Target, an HTH domain-containing protein: MRDTTVSRVELFYRAHAPDVARVSQDLVIDRLDELDHAGAVRMEKHLWPNRIVLEDDHDESTTLALDSYVAFTQWAREHRVELAPYFHIHECHWFTGEDCTELVLPVMCLAAYDDRDHLVNVLPHTADGRHVSVVEFVASLEANAGRTTPPAV

Starting minibinder: SYDEEEALRLIEELVAALRKTADSPSIELSPEAVKIAEKIHVHFKKLSPEAKNRVRKRAALEFEKNGLSKYLATGNDYDENGELTPLRRAFEN

Modelled complex:
């Protein structure tokens, strides 16, 4: 059995999520903050927009989100999982008549990295038709933190 | 209050309805789930801000407990007509 050790997580989340989803975001952020303070993982948080119009000029945070999305799709392909329906592309039409392409982002996304900074998990995703959630993964990080302390003995 | 108790009861019904379709990769609500979500909104909108927060928290926890968080994960807040989806509207002011 191969065990993957998570050293760092990045949490991407929307600033203005619907109220029920915001409760879920806050609970996840609080749990990850506790893990970070305990030294179990290092957590970085990034706000991201609800959607990205691919044809626009992008600020720094939107560029980070888009670059991350590219890395996430590569990871998903390699692991034979789907980022749909949480990330999805749809075609749009400006009121000026021009075509556009929007990437719609999930309410939140967790990217997990090992101690060599390799991307080892992206959540949420669909594996074999089943939703694999951010909350489920955070629970696994909490379980590992309890099991590995103190590991030096 | 009656409305808070009824909203909480309807959350249980919503969870039961969502569990029937949870194994599908689709995040669309069944007609049954849509109707329950609409009933929740009727009671939810009458609640004080404090009661609304309690009901929202209970709903979020029940969804997580029952493996239903996929229904909250998507960024699709609006349908093809530009209206909030029934699930989003159920717990909105």
């Amino acid at each position: 059995m191969r065990d993957t050790t998570v050293s760092r997580v990045e949490l991407f989340y929307r600033a203005h999520a619907p109220d029920v989803a915001r409760v879920s975001q806050d609970l996840v952020i609080d749990r990850l903050d506790e893990l970070d303070h305990a030294g179990a993982v290092r957590m970085e948080k990034h706000l991201w927009p609800n959607r990205i119009v691919l044809e626009d000029d992008h600020d720094e945070s939107t560029t980070l989100a888009l670059d991350s999305y590219v890395a996430f799709t590569q990871w998903a392909r390699e692991h034979r999982v789907e980022l749909a329906p949480y990330f999805h592309i749809h075609e749009c039409h400006w009121f000026t008549g021009e075509d556009c392409t929007e990437l719609v982002l999930p309410v939140m996304c967790l990217a997990a990295y090992d101690d060599r900074d390799h991307l080892v998990n992206v959540l949420p995703h669909t594996a074999d038709g089943r939703h694999v959630s951010v909350v489920e993964f955070v629970a696994s990080l909490e379980a590992n933190a309890g099991r590995t302390t103190p590991p030096a003995v | 209050s009656y409305d808070e108790e009824e909203a909480l009861r309807l959350i249980e019904e919503l969870v039961a309805a969502l569990r029937k379709t949870a194994d599908s990769p689709s995040i669309e609500l069944s007609p049954e789930a849509v109707k329950i979500a609409e009933k929740i909104h009727v009671h939810f909108k009458k609640l004080s801000p404090e009661a609304k927060n309690r009901v929202r928290k209970r709903a979020a926890l029940e969804f997580e407990k029952n493996g239903l968080s996929k229904y909250l994960a998507t960024g699709n807040d609006y349908d093809e007509n530009g209206e909030l989806t029934p699930l989003r509207r159920a717990f909105e002011n």

All structures and binding effects here, however plausible, are computed rather than measured.

## Trial 1: Helix 3 charges

Problem: Do binder mutations R56K, K57E and A60E compromise recognition of the target? R56 forms a salt bridge with target D19, while A60 rests against target V23 and K57 grazes it.

Solution: Yes, predicted recognition is severely compromised. No reliable binding arrangement emerges, perhaps partly because glutamate puts a charge against hydrophobic target V23.

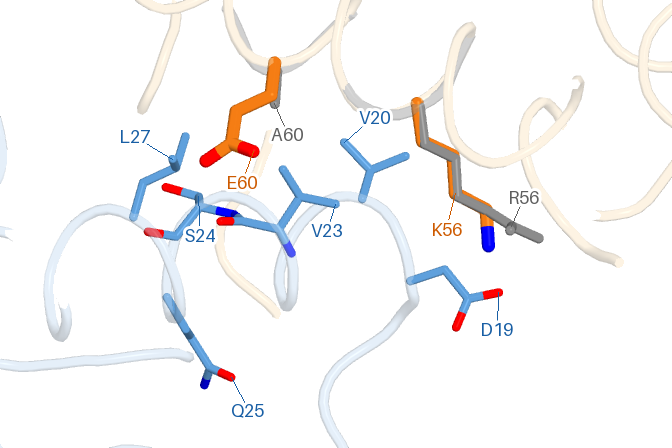
A60E and R56K overlaid on the earlier pose, with old side chains gray, new ones orange, and target residues including D19 and V23 blue. These views use one predicted model apiece and draw its polar contacts as dashes; the text goes by what most predictions agree on, which may be fewer bonds.

## Trial 2: Positions 25, 60 and 64

Problem: Is the P25N/A60I/E64H variant predicted to be a weaker or stronger partner? Binder P25 brushes target P85, A60 meets target V23, and E64 lies against target V135.

Solution: Much weaker, the prediction suggests. The binder's placement is uncertain, so contacts cannot show which mutation is responsible.

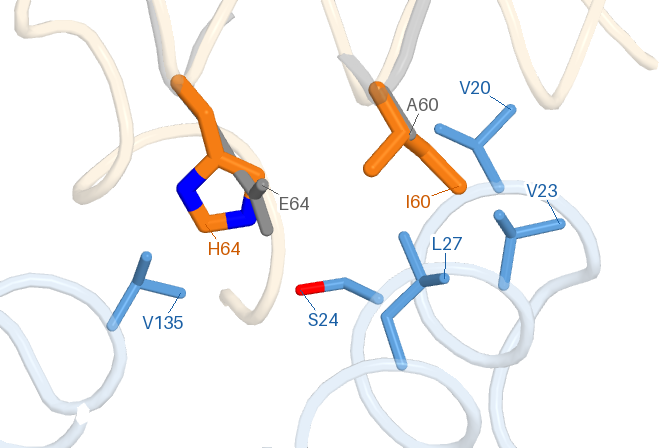
E64H and A60I overlaid near target V23, L27 and V135.

## Trial 3: Positions 23, 27 and 72

Problem: Is the interaction likely to be reinforced by D23E, I27N and L72K? Binder D23 and I27 skim target G129 and P85 respectively, and L72 contacts target V20.

Solution: No, it is predicted to be undermined. The new contacts are unclear, but replacing two hydrophobic side chains with polar ones may sacrifice packing.

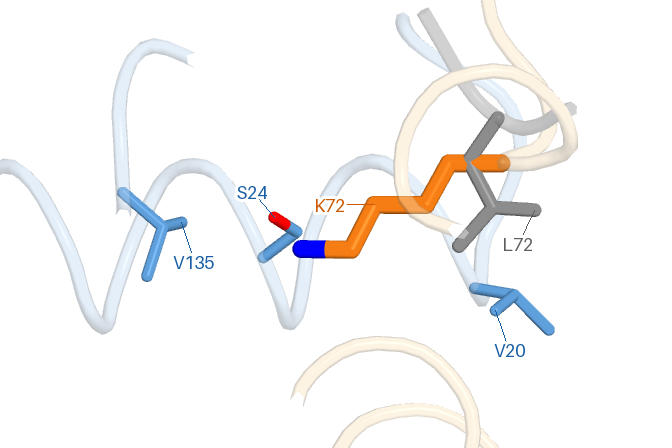
L72K overlaid near target V20, S24 and V135.

## Trial 4: Positions 70 and 77

Problem: Do K70D and D77G leave computed binding unchanged? Binder K70 leans on target H131, while D77 pairs with target R14 and touches target P18.

Solution: No, predicted binding goes down. The complex is poorly defined, but glycine cannot keep the salt bridge, which may contribute.

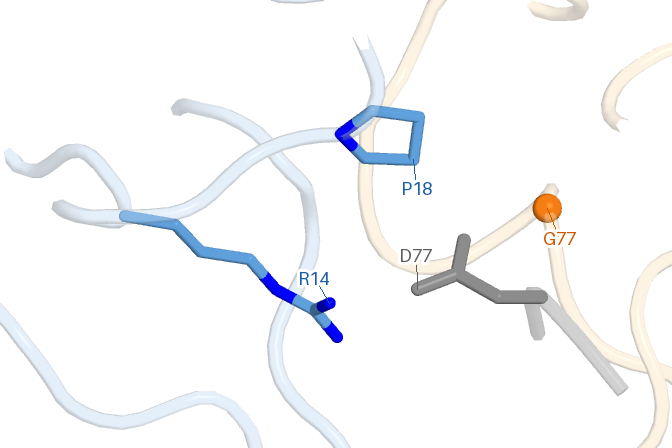
D77G overlaid near target R14 and P18.

## Trial 5: Positions 27, 60 and 64

Problem: Do I27T, A60P and E64P bring about stronger predicted binding than that of the running best? Binder I27 grazes target P85, while A60 and E64 meet target V23 and V135 respectively.

Solution: No, modelled binding weakens sharply, leaving no dependable pose. Proline lacks the backbone hydrogen-bond donor that helices rely on, so two of them probably distort binder helix 3.

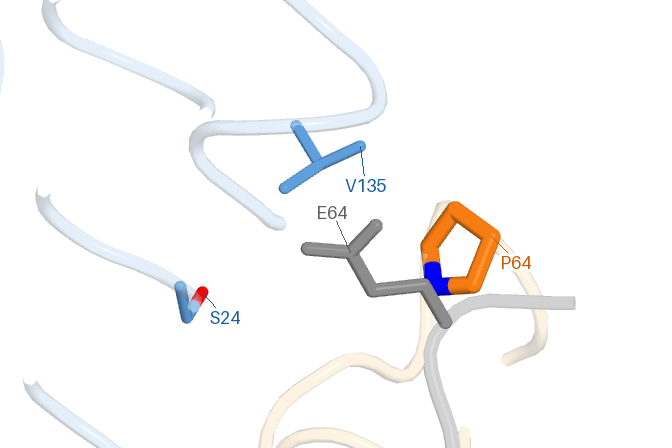
E64P overlaid near target S24 and V135.

## Trial 6: Two arginines

Problem: Any expected binding penalty from A60R and K70R? Binder A60 sits against target V23, and K70 against target H131.

Solution: Yes, a predicted penalty, so the starting design remains the running best. The geometry is unresolved, though a long, charged residue may suit target V23 poorly.

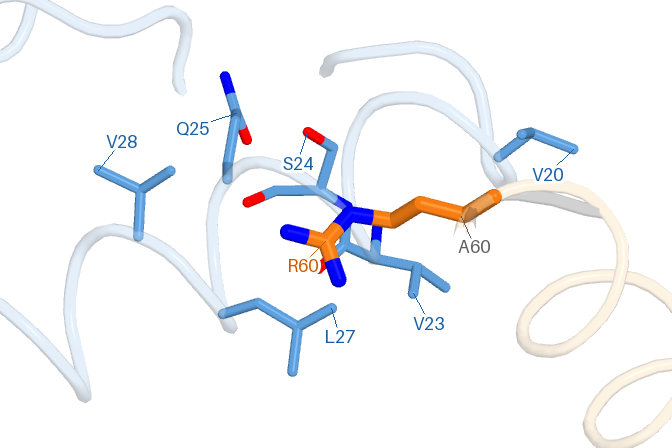
A60R overlaid near target V23, S24 and L27.

## Trial 7: Position 61

Problem: Does L61F compromise recognition of the target? Binder L61, in helix 3, only just reaches target L27.

Solution: No, predicted recognition improves, and L61F is carried forward. The phenylalanine makes no persistent contact with the target, so contacts do not explain the gain.

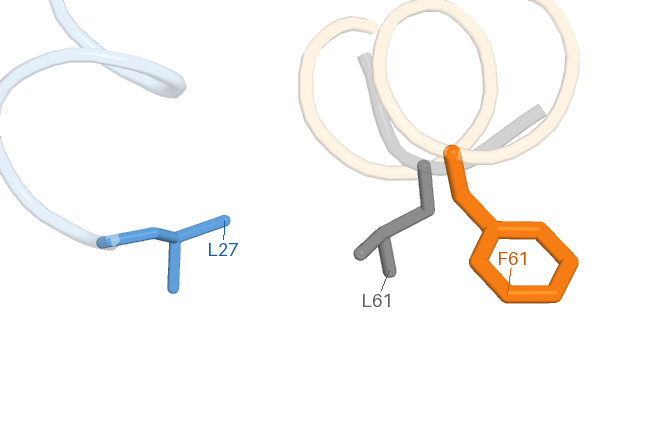
L61F beside target L27.

## Trial 8: Positions 64, 70 and 73

Problem: Is the E64M/K70E/A73P variant expected to be a weaker or stronger partner? Binder E64 hydrogen-bonds to target S133 and touches target V135, and K70 meets target H131. Binder A73 contacts target Y86 and shares a backbone hydrogen bond with target V107.

Solution: Far weaker, it appears from the prediction, with no settled pose. One possible cause is proline disturbing binder helix 4 and its backbone pairing with the target.

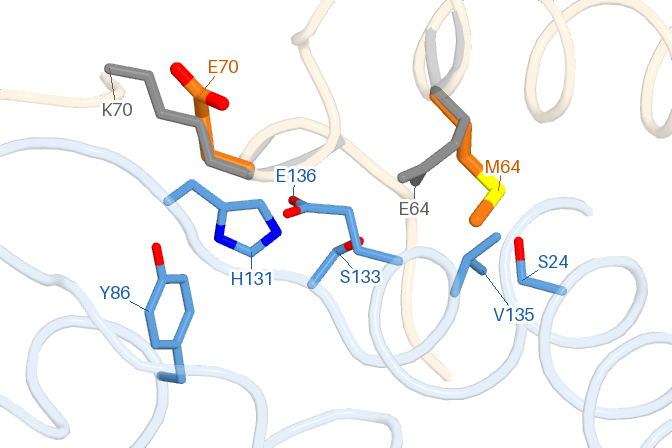
E64M and K70E overlaid near target H131, S133 and V135.

## Trial 9: Positions 56, 70 and 91

Problem: Are R56M, K70I and F91V likely to reinforce the interaction? Binder R56 pairs with target D19, K70 touches target H131, and F91 covers target V20.

Solution: No, they are expected to undermine it greatly. No trustworthy contacts emerge, but methionine cannot form the salt bridge, and valine may be too short to replace the ring.

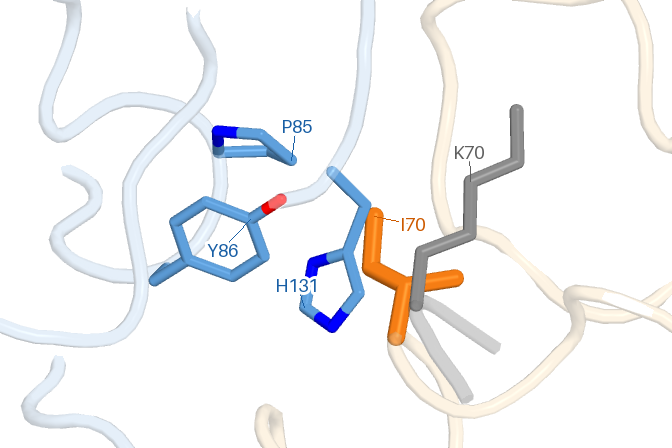
K70I with target P85, Y86 and H131.

## Trial 10: Positions 70, 76 and 91

Problem: Do K70R, N76E and F91M leave predicted binding unchanged? Binder K70 and F91 contact target H131 and V20 respectively, while N76 hydrogen-bonds to target H88.

Solution: No, computed binding drops steeply, and the pose is uncertain. Both trials replacing F91 fare badly, hinting that its ring matters, though neither isolates it.

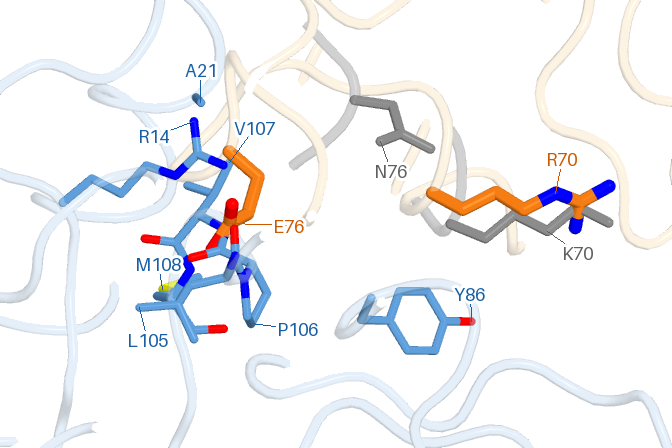
N76E and K70R overlaid near target R14, Y86 and V107.

## Trial 11: Positions 53, 60 and 70

Problem: Do N53E, A60V and K70H bring about stronger computed binding than that of the running best? Binder N53 has no lasting target contact, A60 touches target V23, and K70 meets target H131.

Solution: Yes, predicted binding is much stronger, and all three join L61F. Binder E53 gains a salt bridge with target R22, although binder R56 now sits near that like charge. V60 spans target V23, S24 and L27, and H70 contacts target Y86 as well as H131. Valine probably fills space along the target helix that alanine leaves empty.

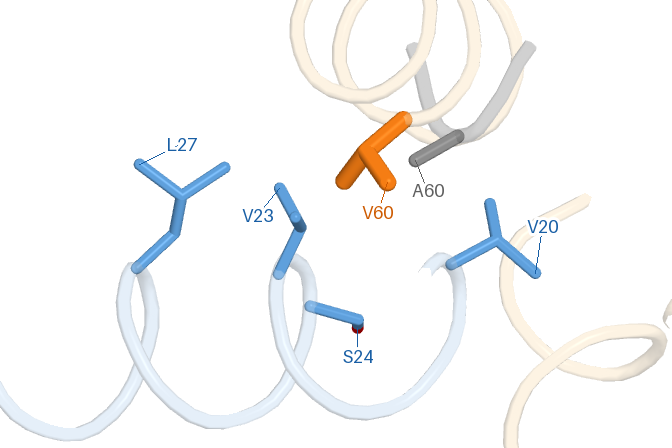
A60V with target V23, S24 and L27.

## Trial 12: Position 76

Problem: Any expected binding penalty from N76Q? Binder N76, in a loop, hydrogen-bonds to target H88.

Solution: Essentially none is predicted, and no bonus either, so N76 stays. The longer glutamine bonds to the backbone of target P85 and rests on target H88, apparently an even trade.

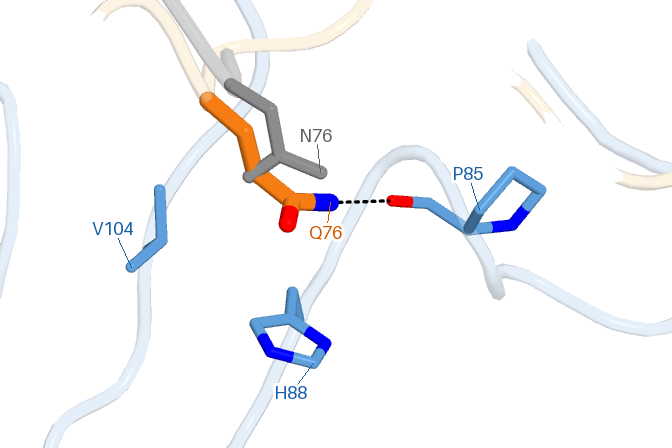
N76Q with target P85, H88 and V104.

## Trial 13: Positions 56, 69 and 76

Problem: Do R56V, S69L and N76K compromise recognition? Binder R56 pairs with target D19 and touches target V23, while S69 and N76 hydrogen-bond to target S133 and H88 respectively.

Solution: Yes, modelled recognition suffers badly. V56 keeps only target V23, L69 meets target L27 and V135, and K76 grazes target P85. The binder shifts, and its E53 and H70 lose their contacts, suggesting that the replaced polar residues help hold it in register.

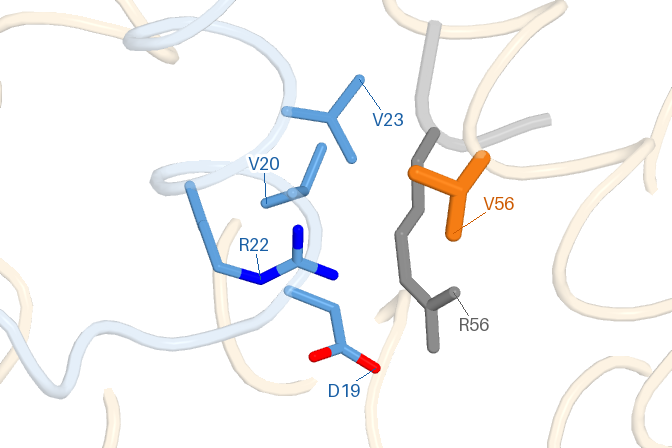
R56V with target D19, R22 and V23.

## Trial 14: Position 60

Problem: Is the V60A variant predicted to be a weaker or stronger partner? Binder V60 nestles against target V23, S24 and L27.

Solution: Much weaker, according to the prediction, so V60 stays. Alanine scarcely reaches those three residues, and a new contact between binder E92 and target P18 does not compensate. This lone reversal suggests that valine's two extra carbons supply important packing.

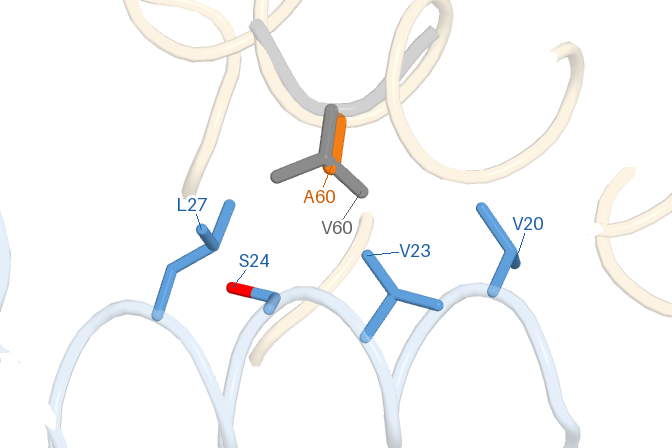
V60A with target V23, S24 and L27.

## Trial 15: Positions 60 and 88

Problem: Is the interaction likely to be reinforced by V60A with R88M? Binder V60 contacts target V23, S24 and L27, and R88, in helix 5, lies on target P18.

Solution: No, it is predicted to stay about as it is, and neither mutation is kept. A60 again makes only glancing contact, but M88 reaches target P18 and A21, and nearby contacts rearrange. Since V60A alone is so costly, methionine's hydrophobic packing seems to offset the loss.

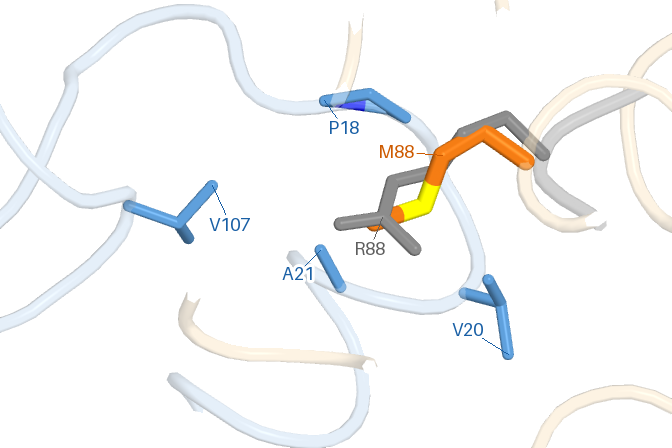
R88M with target P18, V20 and A21.

## Trial 16: Positions 27 and 88

Problem: Do I27V and R88F leave modelled binding unchanged? Binder loop residue I27 now rests on target P85, and R88 on target P18.

Solution: No, predicted binding goes up, and both are kept. V27 touches target P85 and Y86, while F88 covers target P18, V20 and A21. Binder L72 and L84 gain contacts with target S24 and P18, whereas binder A73 and G75 lose theirs with target Y86 and R14. An aromatic ring plausibly suits this nonpolar patch, though either mutation could supply the gain.

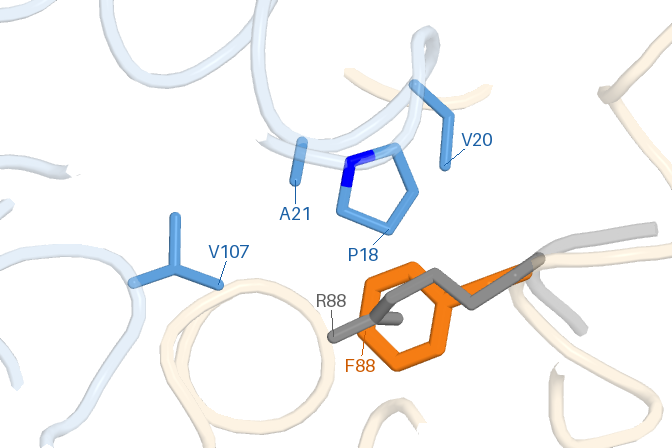
R88F with target P18, V20 and A21.

## What the predictions favor

The overall best design carries I27V, N53E, A60V, L61F, K70H and R88F, and is predicted to bind far better than the start.

Its sequence: SYDEEEALRLIEELVAALRKTADSPSVELSPEAVKIAEKIHVHFKKLSPEAKERVRKRAVFEFEKNGLSHYLATGNDYDENGELTPLFRAFEN

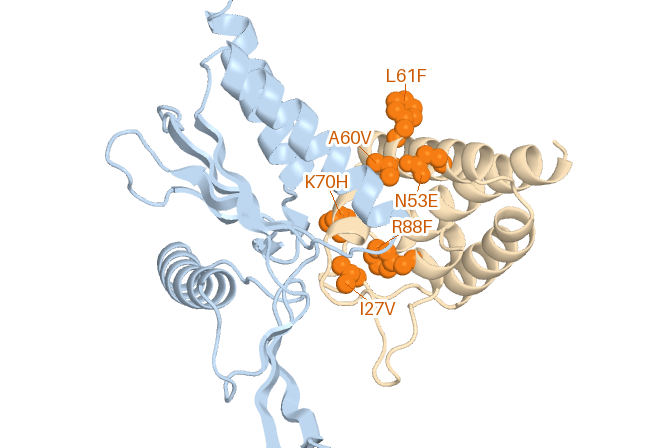
The final complex, with the target pale blue, the binder pale orange, and side chains that differ from the start as orange spheres.

The predictions favor hydrophobic cover for the target stretch from P18 to L27. The clearest case is valine at binder position 60, supported by a large nonpolar residue at 88 and the retained L72 and F91. Phenylalanine at 61 also helps, for unclear reasons.

Around this core, the favored design sets V27 and H70 against target Y86, and pairs E53, R56, E64 and D77 with target R22, D19, R31 and R14 respectively. It also hydrogen-bonds through S69 to target S133, and through the A73 backbone to target V107. None of these positions is tested alone.

The predictions argue against shrinking binder position 60 without compensation. Less certainly, because the mutations come in groups, they disfavor charges at 60 or 72, prolines in the interface helices, replacing F91, and giving up the salt bridges at 56 and 77.